The target is a DUF6894 domain-containing protein from Sphingomonas.

Target sequence: MSIFYFNLSDHTVDPDDEGTELQSVAEARAQAIMFAGNYLGDNPDLLDEGATFKVQVTDADRKPLFSVVITIDEAGPI

Starting minibinder: MSERRREALRKAYERVREVAEEYGLERVAAPVIEGYEALRGEPDREELERARRASLREMRRGQGENIAHLKAALATFKRALRQ

Backbone model:
């Protein structure tokens, strides 16, 4: 069991002060994907106006491990 | 608090309730649910932030599999509080 922090970056910096105990980085990856998908689904305006939505995952020492990054890639100019 | 912010907060509260009932996480969500309901339409940002953090602390003790759903609903609640 290790503590992982799930930091949001929607329109502001939103640090995770509590953390979550999980058994592995693989479990943290699955949780980050599910969290990001659920939160974006509930808040689709997070990607308005070319914004990027990111969930950064760190270990207990706040060392970055990976991020889930979601953006809309526009096909081209109008 | 503006009407737009109150409506966003009410919607976020309802989402926390829905997720808690759907996934059996009522005990973990109870601080937020009870905190919001006790304020009777007069939201207090600091009290609701304390309630939200209390639910996150309960989540660390809880059954982990469906936590991502409640974590997302609580993040929506936090977003509404910052509006």
């Amino acid at each position: 069991m290790s503590i992982f922090y799930f930091n949001l970056s929607d329109h502001t910096v939103d640090p995770d002060d509590e953390g979550t105990e999980l058994q592995s980085v693989a479990e943290a990856r699955a949780q980050a994907i599910m969290f990001a998908g659920n939160y974006l689904g509930d808040n689709p305006d997070l990607l308005d106006e070319g914004a990027t939505f990111k969930v950064q995952v760190t270990d207990a020492d706040r060392k970055p491990l990976f991020s889930v990054v979601i953006t809309i890639d526009e096909a081209g100019p109008i | 608090m503006s009407e737009r912010r109150r409506e966003a907060l009410r919607k976020a509260y309802e989402r926390v309730r829905e997720v808690a009932e759907e996934y059996g996480l009522e005990r973990v969500a109870a601080p937020v649910i009870e905190g919001y309901e006790a304020l009777r339409g007069e939201p207090d940002r600091e009290e609701l932030e304390r309630a939200r953090r209390a639910s996150l602390r309960e989540m660390r003790r809880g059954q982990g599999e469906n936590i991502a759903h409640l974590k997302a609903a609580l993040a929506t609640f936090k977003r509404a509080l910052r509006q």

Every structure and outcome here was predicted by a model, and none was measured in an experiment.

## E65P/A72M

We began in the binder's fourth helix, where E65 grazed target Q31 and M34, and A72 sat against target F35, N38 and Y39. Due to E65P/A72M, the predicted interaction was severely undermined, and no reliable binding arrangement emerged. Proline may have disturbed the helix, or methionine may have crowded a snug site, but this variant could not tell us which.

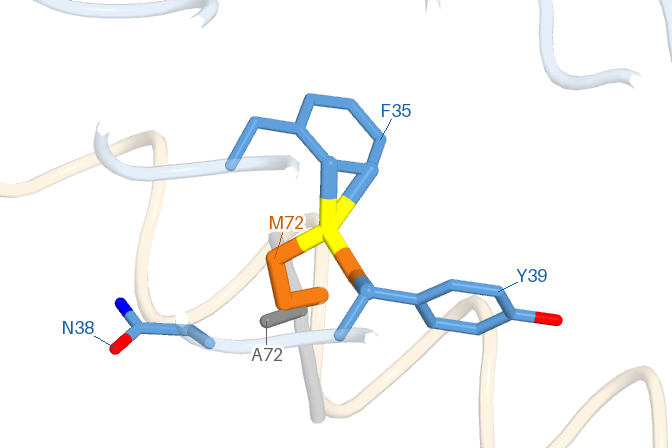
A72M beside target F35, N38 and Y39, with the old side chain gray, the new one orange and target residues blue. Throughout, dashed lines are the polar contacts of just the one model drawn; a bond that most other predictions lack is treated as absent in the text.

## R60I/R82Y

Binder R60, in helix 3, hydrogen-bonded to the backbone of target E18 and leaned on G19, while R82 just brushed target T12, V13 and D14. The verdict on R60I/R82Y was sharply reduced predicted binding. The model could not place the binder with confidence. Isoleucine cannot make arginine's side-chain hydrogen bond, though either change might have been responsible.

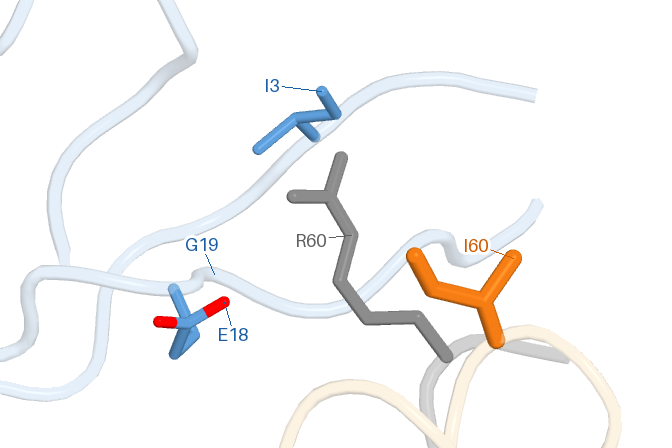
R60I near target I3, E18 and G19, with the variant superimposed on the earlier design's pose.

## T76H

Back on helix 4, T76 formed a hydrogen bond with target N43. The change to histidine was computed to be strongly destabilizing for binding, leaving no trustworthy complex. Histidine can hydrogen-bond too, but its ring probably lacked the size and geometry to stand in for threonine.

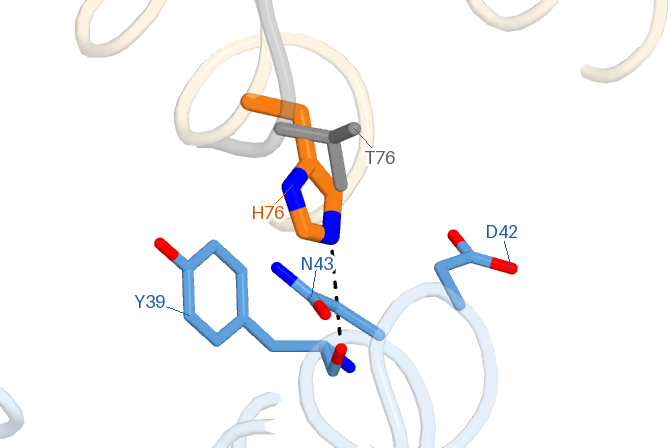
T76H with target Y39, D42 and N43.

## R79Y

One turn along, R79 hydrogen-bonded to target N43, formed a salt bridge with D45 and rested on L46. Due to R79Y, the modelled interaction was weakened. Tyrosine only skimmed target Y39, and a new salt bridge from binder R82 to target D14 did not make up the difference. This site seemed to need arginine's reach and positive charge.

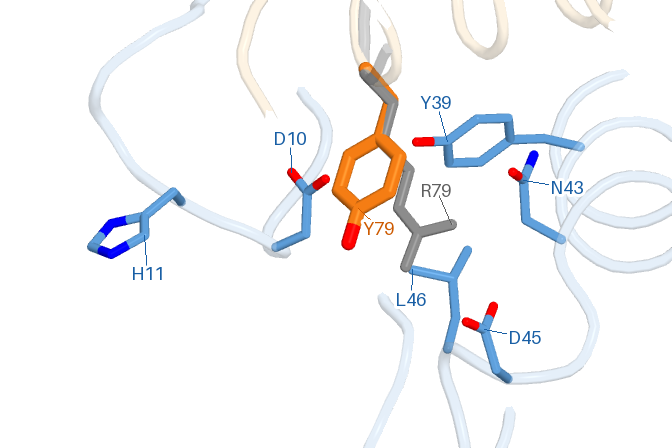
R79Y among target D10, H11, Y39, N43, D45 and L46.

## E65S

Next, serine replaced E65, which lay in light contact with target Q31 and M34. The verdict was essentially unchanged predicted binding, so the starting sequence remained our working design. Serine grazed the same residues, and binder R82 again paired with target D14. Glutamate's charge apparently contributed little.

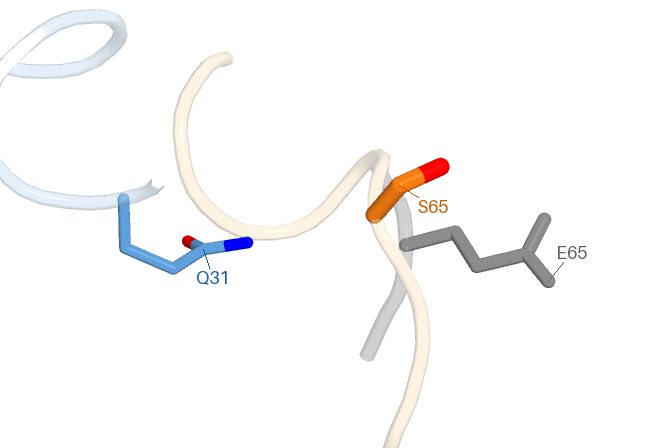
E65S beside target Q31.

## I33L

I33, in the binder's second helix, had no lasting contact with the target. The change to leucine came out roughly neutral for predicted binding. Leucine made no steady contact either, so we had probably just exchanged similar hydrophobic groups away from the interface.

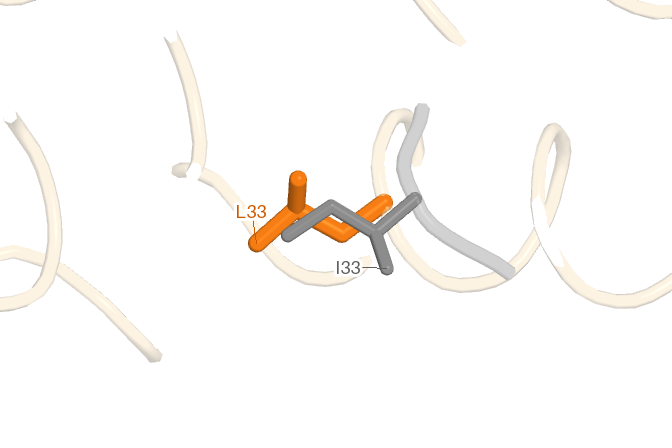
I33L, with no target residue near enough to draw.

## R57L/T76K

This variant changed R57, the helix 3 salt-bridge partner of target E18, and T76, which hydrogen-bonded to target N43. Due to R57L/T76K, the predicted interaction was badly undermined, with no dependable docking. Leucine removed a charge, and lysine, like histidine earlier, may have been too large for position 76. We could not divide the blame.

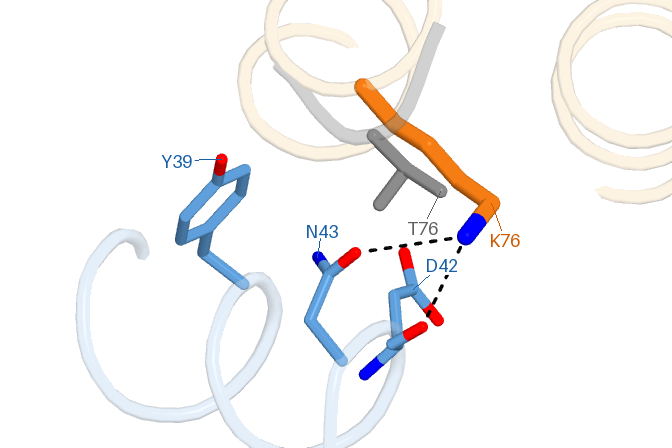
T76K with target Y39, D42 and N43.

## E65N

We returned to E65, at the fringe of target Q31 and M34. The verdict on E65N was little change in expected binding. Asparagine brushed only Q31, while binder R15 settled against target D42 and R82 paired with target D14. As with serine, a neutral polar group seemed to serve as well as the acid.

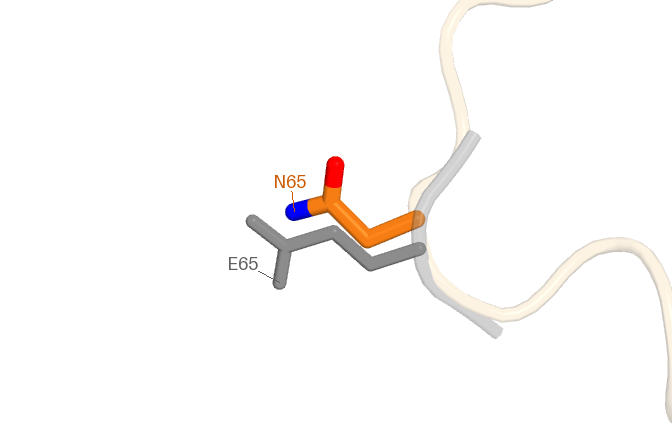
E65N, with no target residue within drawing range.

## A72V

Here A72, nestled against target F35, N38 and Y39, became valine. The change was predicted to be destabilizing for binding. Valine kept those neighbors, but binder R57 lost its salt bridge to target E18, and binder H69 its hydrogen bond to N38. The extra bulk probably nudged the binder out of position, which would also fit the earlier methionine variant.

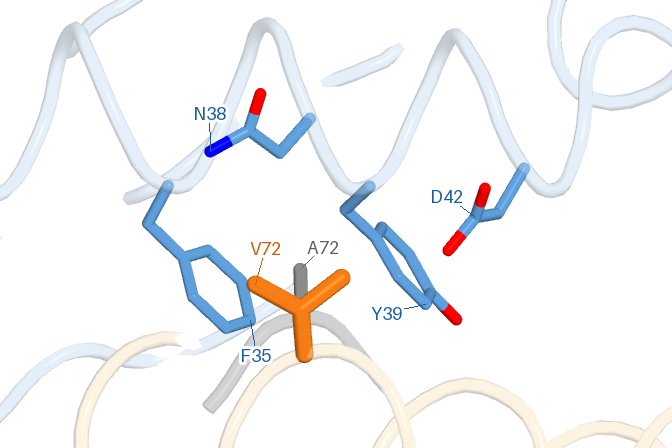
A72V against target F35, N38, Y39 and D42.

## R60I

Now R60, which held the target's E18 backbone and lay against G19, was changed by itself. Due to R60I, the modelled interaction was greatly weakened, and no convincing complex formed. So this change was damaging enough without R82Y. A short, branched hydrocarbon presumably could neither reach the target loop nor bond to it.

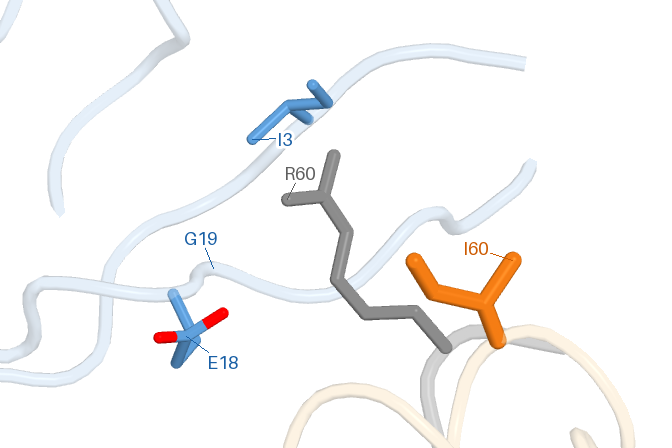
R60I near target I3, E18 and G19, with the variant overlaid on the earlier design's pose.

## H69F/A75Q

On helix 4, H69 hydrogen-bonded to target N38, and A75 lay against target F35 and Y39. The verdict on H69F/A75Q was improved predicted binding, and this became the working design.

F69 packed against N38. Q75 kept alanine's neighbors, reached target L8 and hydrogen-bonded to D14. Elsewhere, binder R15 packed against target D42, and R53 and R82 formed salt bridges with target E18 and D14, respectively. Glutamine plausibly filled spare room while offering a polar tip, but neither change was tested alone.

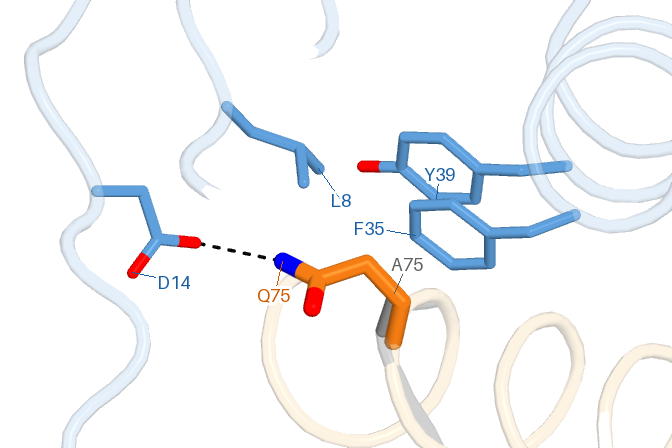
A75Q with target L8, D14, F35 and Y39.

## M59G

In helix 3 of that design, M59 had no persistent target contact. The change to glycine was computed to be stabilizing for binding, and we carried it forward with H69F/A75Q.

Glycine made no steady contact itself, but neighboring R60 gained packing on target I3 and a backbone-to-backbone hydrogen bond with E21, and R57 packed against target E18. Binder R53 lost its salt bridges to target D17 and E18, and R15 its packing on D42. Perhaps glycine let the helix end settle closer, though the contacts did not establish a cause.

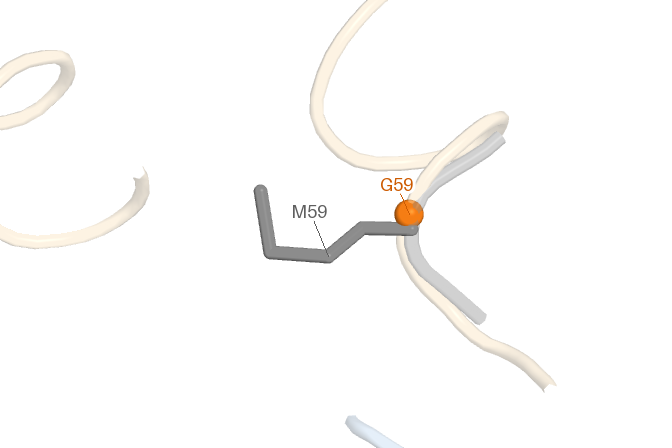
M59G, with no target residue close enough to show.

## R61K/K71E

Binder loop residue R61 packed against target E21 and formed a salt bridge with it. K71, on helix 4, hydrogen-bonded to target T20 and rested on F35. R61K/K71E left the predicted interaction largely undisturbed, and we did not keep it.

K61 lost steady contact, E71 retained only F35, and R60 gave up target I3 and E21. New salt bridges, from binder R53 to target E18 and from R60 to D16, may have compensated, along with renewed packing of R15 on D42.

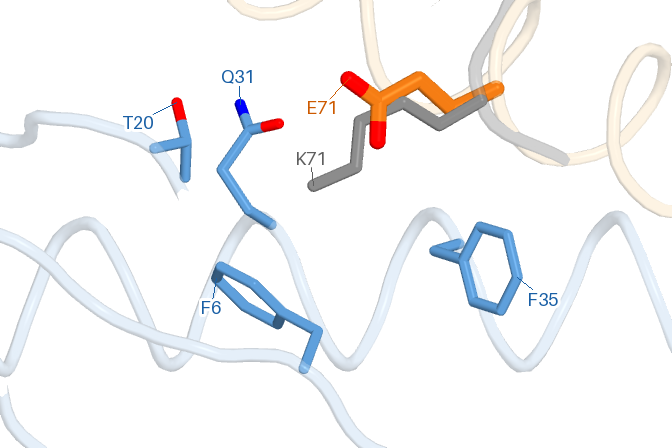
K71E with target F6, T20, Q31 and F35.

## I67L

I67, on helix 4, only just met target Q31. The verdict on I67L was about the same predicted binding, so the working design stood. Leucine skimmed target T20 and Q31. Binder A68 gained packing on target F35 and R82 a hydrogen bond to T12, while R60 lost I3. These small shifts seemingly balanced out.

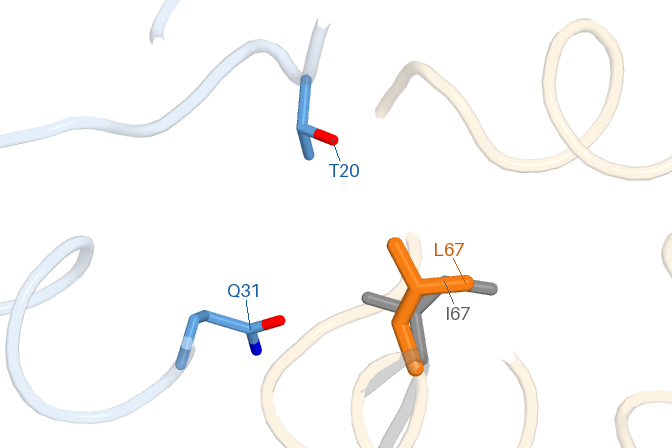
I67L near target T20 and Q31.

## K78I

Farther along that helix, K78 lay against target D14 and formed a salt bridge with it. The change to isoleucine was approximately neutral for modelled binding and was not retained. I78 had no steady contact, but binder R52 paired with D14, and R79 packed against target Y39. Other partners for D14 probably made the lysine dispensable.

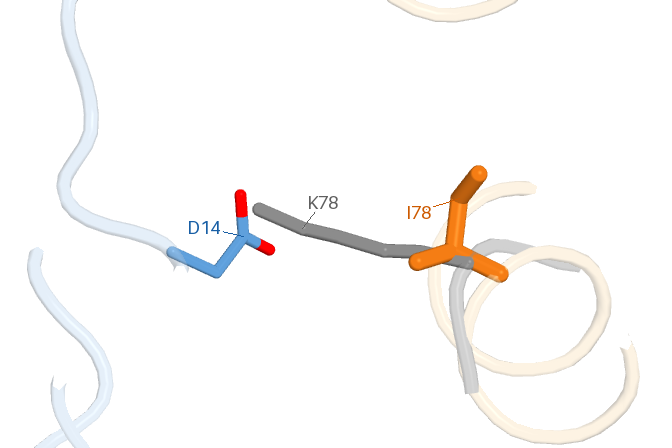
K78I beside target D14.

## T76M

In the working design, T76 still hydrogen-bonded to target N43. Due to T76M, the predicted interaction was undermined. Methionine packed against target Y39 and D42, but the hydrogen bond disappeared, as did binder R79's packing on N43. Binder R15 gained packing on target D42, and K78 a hydrogen bond to the P15 backbone, without rescuing the variant. Together with histidine and lysine, this suggested that position 76 suited a small polar group.

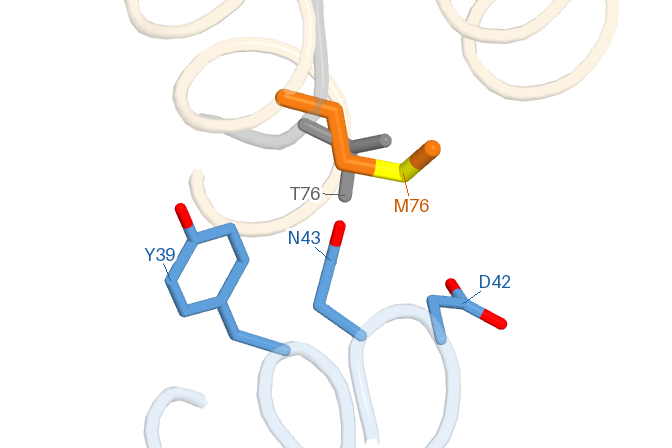
T76M with target Y39, D42 and N43.

## What the predictions favored

The best design carried M59G/H69F/A75Q. Its predicted binding was far better than the start's, with a confidently modelled interface.

Final sequence: MSERRREALRKAYERVREVAEEYGLERVAAPVIEGYEALRGEPDREELERARRASLREGRRGQGENIAFLKAALQTFKRALRQ

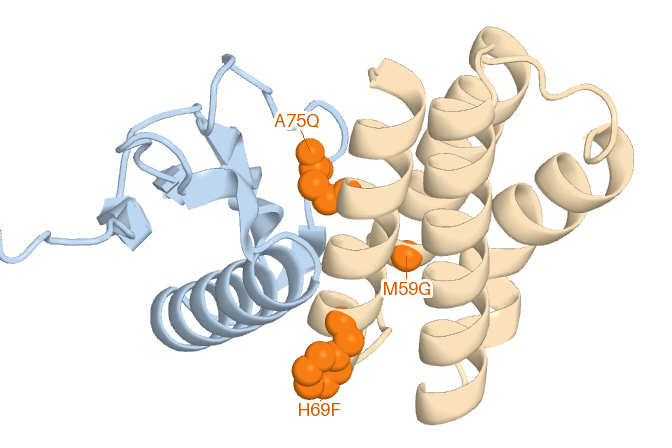
The final complex, with the target pale blue, the binder pale orange and side chains differing from the start as orange spheres.

So what did this target want? The predictions favored binder helix 4 lying against target F35, N38 and Y39, with a small alanine at 72 and a compact hydrogen-bonding threonine at 76 for target N43. They favored phenylalanine at 69 and glutamine at 75 as a pair, combining packing with a hydrogen bond to target D14.

On either side, they favored long, positively charged arginines: R60 for the target's E18 backbone and R79 for its N43 and D45. Glycine at 59 helped, apparently indirectly. Binder positions 33, 67 and 78 tolerated the changes tried, as did 61 and 71 together, and 65 accepted serine or asparagine.

The things to avoid, by these predictions, were added bulk at 72 or 76 and trading the polar reach of R60 or R79 for a branched or aromatic side chain.